Designing a nanobody against Methylobacterium TonB

Target, protein TonB: MSSRLLTHGTVLLGLLLVPWPAQARTGVTPAVRNWLSALVTRIDAVDRTDRRGETRGAAGTVVVRVAIAPDGSVRQAEIESSSGSPGLDRRALRAVRGASPFKPPPAELLAETGVADLSVPVQFGP

Starting nanobody (both chains are numbered sequentially): DVQLQASGGGSVQAGGSLRLSCVASQNIQGFITMGWYRQVPGSQRERVALIFLEFPDYAGSVEGRFTISRDNAKNSIYLQMNNLKPEDSAVYYCRARGSGEYWGQGTQVTVSS

Co-folded model of the target and the binder:
Amino acid sequence: MSSRLLTHGTVLLGLLLVPWPAQARTGVTPAVRNWLSALVTRIDAVDRTDRRGETRGAAGTVVVRVAIAPDGSVRQAEIESSSGSPGLDRRALRAVRGASPFKPPPAELLAETGVADLSVPVQFGP
Amino acid sequence: DVQLQASGGGSVQAGGSLRLSCVASQNIQGFITMGWYRQVPGSQRERVALIFLEFPDYAGSVEGRFTISRDNAKNSIYLQMNNLKPEDSAVYYCRARGSGEYWGQGTQVTVSS
């Protein structure tokens, strides 16, 4: 069982201090990696400030399909893969939608469709 | 334009192991989310495992038994499946998502009791 004392990685600086090899392991450019890290941090921050208690203690993953416009606004957000919990599903959608606008996506994420169309696994843990 | 080739399926006894491979025709640097889904005939595809950035994510039914990994040098992702159960029998599809979405053709996994 891995003991993780890095739970205070909810702060952006904490994420940047994780000793993971950067771009070579993910296969993404530094611009994309930095943007995705900011995206994750933003969603987490919104979720933490929007604690309504409805899913307290529940665990699961909701995969949210999100389309993000060049200006960073969310154009579409929908459940791609349910957690099996309607409460967690609603919470995930609120966090993703409430995080709009994000920072503008890097150009390489816009190349095919003009939007950054992502499958974001939103994890809720014990 | 991007082709994903899944392989490594087969028949095994319950408790056995298999390793699935998915090779992309281009480098996988631009794919934000890659992973594996599975489908039993007559059912919807279900998520098995994903890699988002460097973080793996697993369906609850496979957590602790399956491990997803990524090898950028080989333009591949893998799914190591241990302690297989009959309910794991399905066609397994790899998927890559970035500026577009791509699916492999699938590879059959059959687990006998």

All structures and binding effects described here come from computation, and none is an experimental measurement.

1. Problem: The starting nanobody is the first parent sequence, meaning the best design so far. What does F52V+S99H do to it? Solution: The pair is expected to reduce affinity. In the parent, CDR2's F52 rests against target V40, V120 and P121, and CDR3's S99 against target L109 and E112. The variant cannot be placed reliably, and neither swap can be singled out.

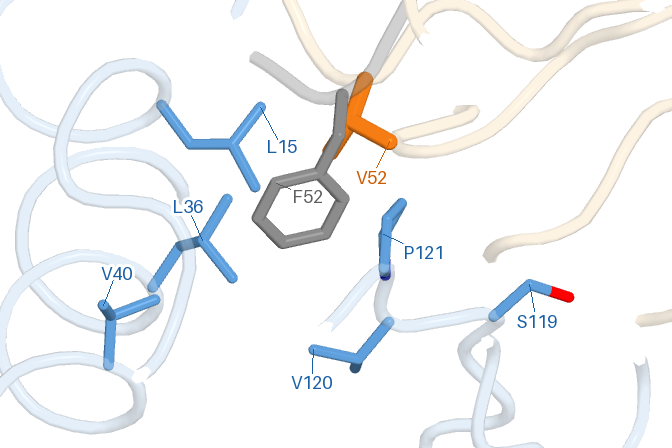
F52V near target V40, V120 and P121, with the old side chain gray, the new one orange and target residues blue. Dashes in these pictures mark polar contacts in a single prediction; the discussion ignores those that don't recur across predictions.

2. Problem: What about F52Q alone? Solution: Lower affinity is expected, and the binding position is again uncertain. Polar glutamine is probably a poor substitute for an aromatic ring on this hydrophobic patch.

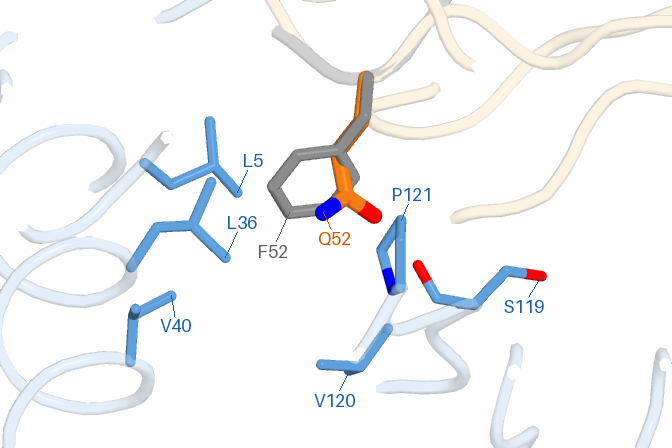
F52Q with target L36, V40, V120 and P121.

3. Problem: How does G30S, in CDR1, fare? Solution: Predicted affinity hardly changes, so the parent stays. Glycine has no stable contact, and serine only grazes target G27.

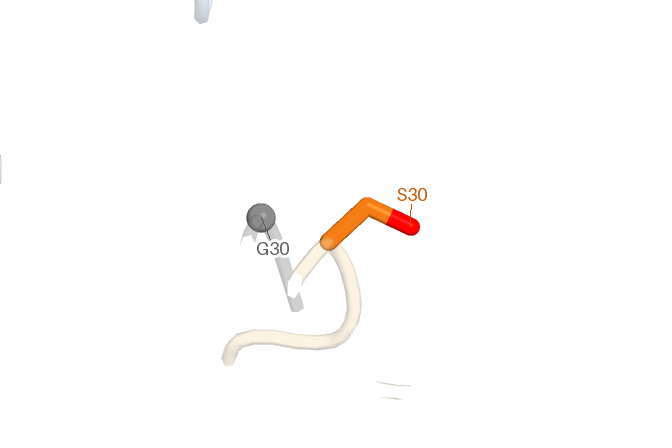
G30S, with no target residue near enough to draw.

4. Problem: What follows from G30S+F52W? Solution: This is expected to enhance affinity, and it becomes the parent sequence. Tryptophan keeps target V40 and P121, trades V120 for L36, and hydrogen-bonds to the target's S119 backbone. Since G30S alone did little, the likely source is the larger ring, whose NH can donate a bond that phenylalanine cannot.

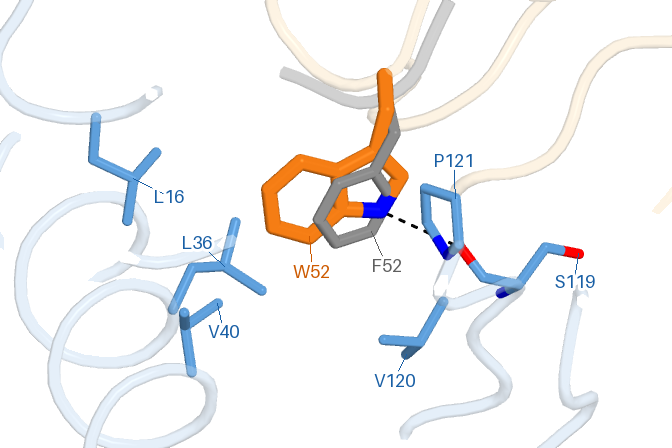
F52W with target L36, V40, S119 and P121.

5. Problem: What is the effect of Q29N+R97K? Solution: The pair is expected to enhance affinity greatly and is carried forward. In CDR1, N29 keeps the backbone bond to target G27 and nestles against it. In CDR3, K97 retains the salt bridge to target D117 but loses arginine's bridge to target E80 and no longer presses against target R65. Less crowding of positive charges may help, though neither swap is tested alone.

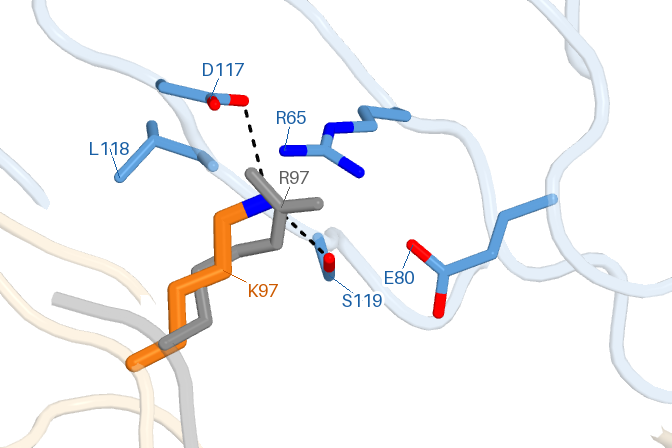
R97K with target R65, E80, D117, L118 and S119.

6. Problem: What does F31W+G100Y do? Solution: Affinity is expected to stay about level, and the parent is kept. Either ring at CDR1 position 31 only brushes target T26. Y100, in CDR3, adds contact with target E112 and T113, but losses elsewhere, including K97's bond to target S119, may offset this.

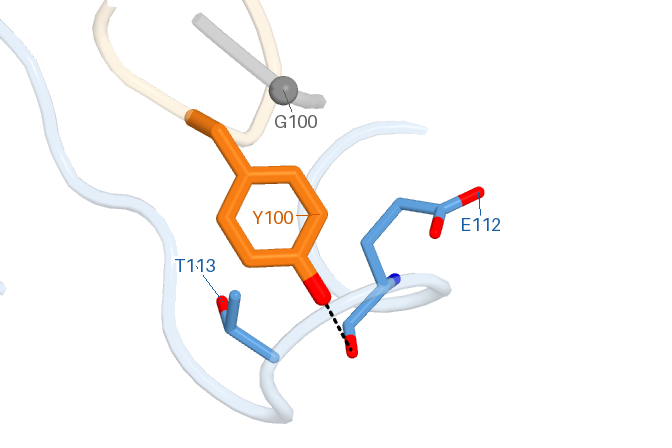
G100Y with target E112 and T113.

7. Problem: How does Y102N, in CDR3, fare? Solution: It is expected to reduce affinity. Tyrosine only skims target E112, and asparagine has no lasting contact. K97 also loses its close fit against target D117 and L118, so the ring may support the loop's shape.

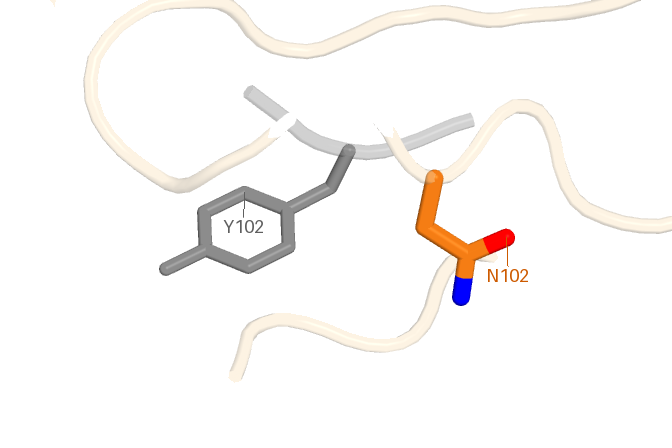
Y102N, with the old binder overlaid on the new pose and no target residue near enough to draw.

8. Problem: What happens with S30W+I32Y in CDR1? Solution: A large drop in affinity is expected, with no dependable placement. The parent's S30 lightly meets target G27 and V28, while I32 sits against target L36 and L109. Either bulky ring could crowd the interface.

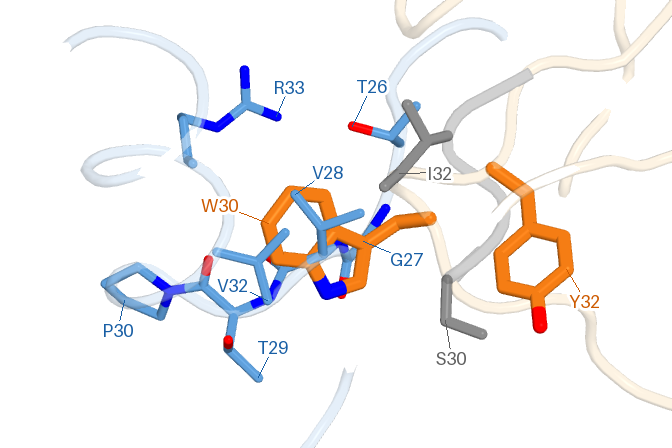
S30W+I32Y overlaid on the earlier design's pose, near target G27, V28, V32 and R33.

9. Problem: What comes of E54D+S99R? Solution: Little change in affinity is expected, so the parent stands. In CDR2, the shorter D54 keeps the salt bridge to target R33 but gives up target R25 and T26. R99 only flanks target E108 through A111. The retained bridge may matter more than the lost contacts.

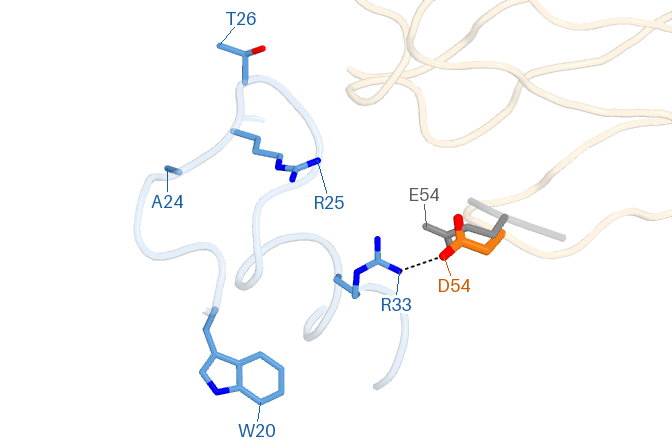
E54D with target R25, T26 and R33.

10. Problem: What does M34L, in CDR1, do? Solution: The swap is expected to enhance affinity, giving a new parent sequence. Neither side chain makes stable contact with the target, and K97 merely exchanges its hydrogen bond to target S119 for close packing. The contacts do not explain the gain.

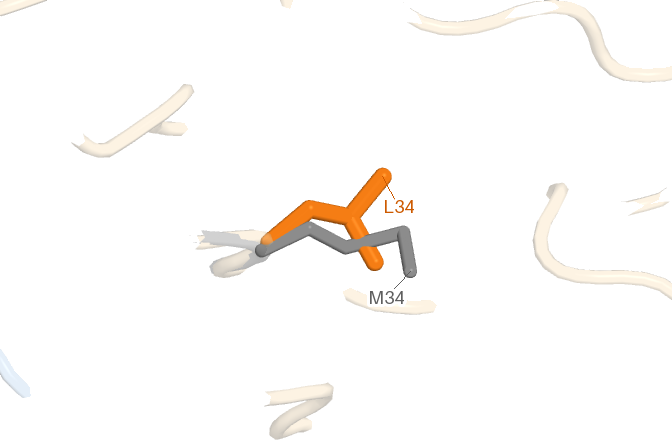
M34L, with no target residue near enough to draw.

11. Problem: How does N29E+S99R compare? Solution: Predicted affinity is essentially unchanged, and the parent remains. E29 bonds to target T26 and G27 through its backbone, as N29 does, which may explain the tolerance. R99 exchanges contact with target L109 and E112 for a bond to the target's L110 backbone.

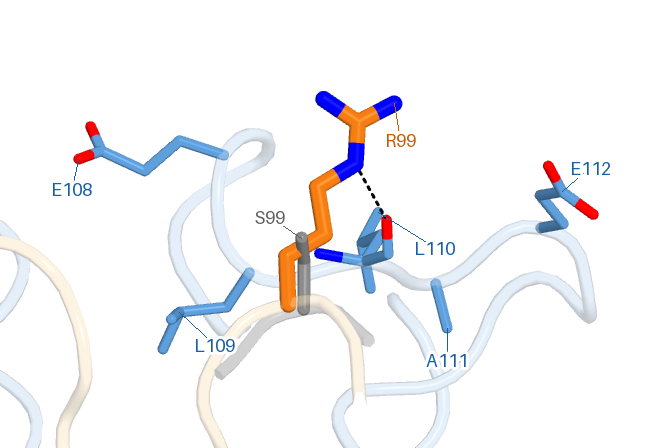
S99R with target L109, L110 and E112.

12. Problem: What about S99Y+G100K? Solution: No real shift in affinity is expected, and the pair is set aside. Y99 keeps target L109 and E112 and adds A111, while K100 leans on target E112 without a salt bridge. I32 loses target L109, perhaps cancelling any benefit.

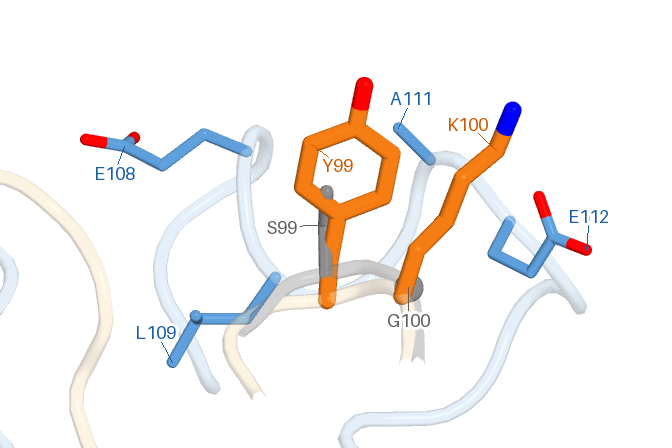
S99Y+G100K with target L109, A111 and E112.

13. Problem: What is the result of F31Y+W52K? Solution: These swaps are expected to reduce affinity sharply, and no trustworthy complex emerges. F31 is marginal, whereas W52 covers target L36, V40 and P121. A charge on that hydrophobic patch is the likelier cause, though it is not isolated.

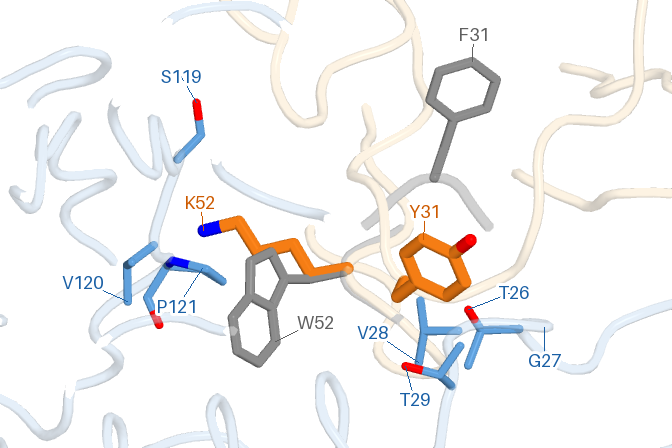
F31Y+W52K overlaid on the earlier design's pose, near target T26, V28, S119 and P121.

14. Problem: What does D57K+G98R do? Solution: Expected affinity stays much the same, as does the parent. In CDR2, K57 keeps a hydrogen bond to target Q123 and trades target T61 for P121. In CDR3, R98 gains a salt bridge to target E112, but S99 loses its packing there, so the changes may balance.

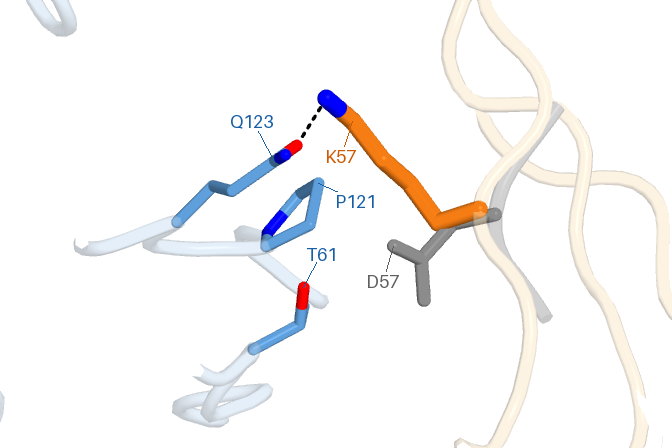
D57K with target T61, P121 and Q123.

15. Problem: How does R95E, in CDR3, fare? Solution: Weaker binding is predicted. Arginine forms a salt bridge with target E80 and a hydrogen bond with target S119. Glutamate loses both and puts a negative charge beside E80, which apparently outweighs removing the repulsion from target R65.

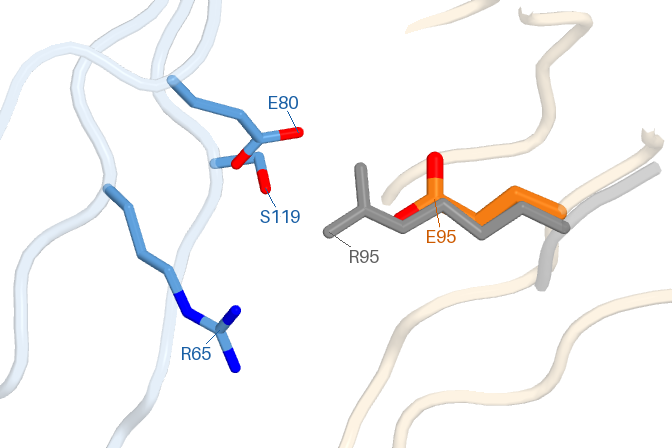
R95E with target R65, E80 and S119.

16. Problem: What follows from N29D+K97Y? Solution: The pair is expected to reduce affinity substantially. D29 preserves the backbone bonds to target T26 and G27. Y97 hydrogen-bonds to target R65 and D117 but cannot form lysine's salt bridge, and S99 loses target L109 and E112. The contacts point toward K97Y, without isolating it.

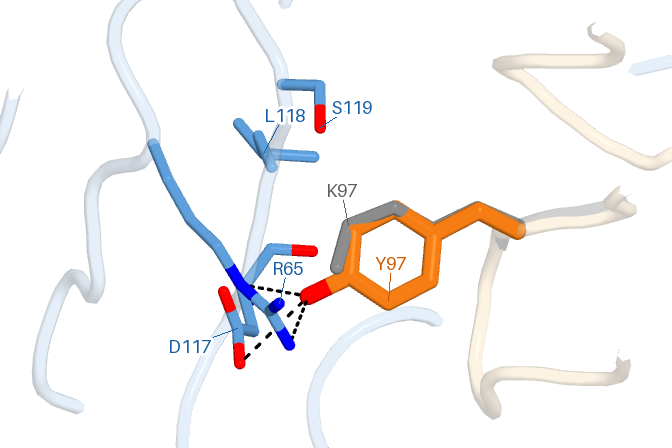
K97Y with target R65, D117, L118 and S119.

17. Problem: What happens with W52R+K97F? Solution: Much lower affinity is expected, and the variant finds no convincing position. Arginine brings charge to the hydrophobic patch, while phenylalanine removes the charge that pairs with target D117. Either could be responsible.

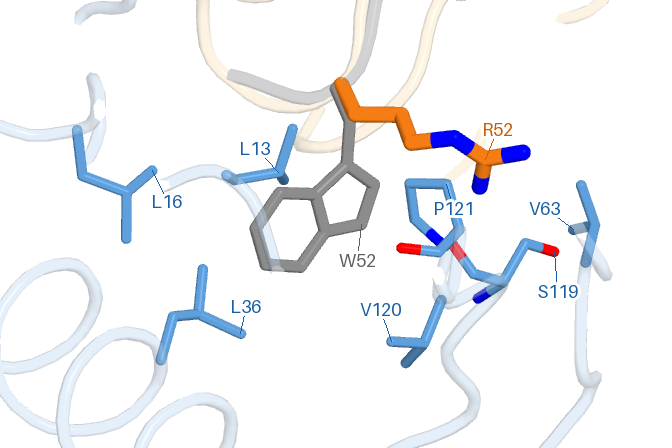
W52R overlaid on the earlier design's pose, near target L36, V63, V120 and P121.

18. Problem: What is the effect of F31Y+E54V? Solution: This is expected to reduce affinity. Y31 remains peripheral, grazing target V28. V54 contacts target Q23 and T26 but loses W20, R25, the T26 backbone bond and the R33 salt bridge. The D54 variant kept that bridge and held level, suggesting that the charge matters, although both trials include a second swap.

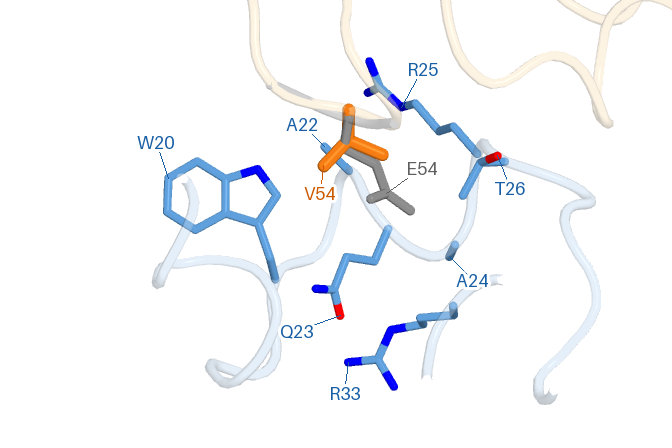
E54V with target W20, Q23, R25, T26 and R33.

The best design is the parent sequence from trial 10, carrying Q29N+G30S+M34L+F52W+R97K. Its interface is modelled with confidence, and it is expected to bind far more strongly than the start.

Final nanobody: DVQLQASGGGSVQAGGSLRLSCVASQNINSFITLGWYRQVPGSQRERVALIWLEFPDYAGSVEGRFTISRDNAKNSIYLQMNNLKPEDSAVYYCRAKGSGEYWGQGTQVTVSS

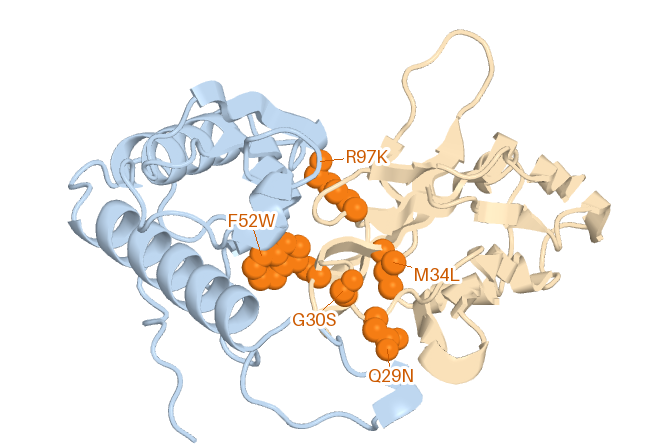
The final complex, target pale blue and binder pale orange, with side chains that differ from the start as orange spheres.

For this target, the predictions favor a large aromatic residue at binder position 52, best of all tryptophan, which covers target L36, V40 and P121 and bonds to the S119 backbone. Nearby, binder I32 and L53 supply aliphatic contact with target L36. Around this hydrophobic center, the favored charges are an acid at binder 54 for target R33, arginine at 95 for target E80, and lysine at 97 for target D117. Binder N29, introduced together with K97, holds target T26 and G27 through its backbone. Binder L34 and Y102 are also favored, perhaps for indirect reasons.

Binder positions 31, 57 and 98 to 100 accept some changes without predicted gain, even when contacts are added. The predictions argue against small, polar or charged residues at 52, an acid at 95, aromatic residues at 97, loss of the acid at 54, and bulky rings at 30 and 32 together. Of these warnings, only F52Q and R95E rest on single swaps, and the others are inferred from pairs.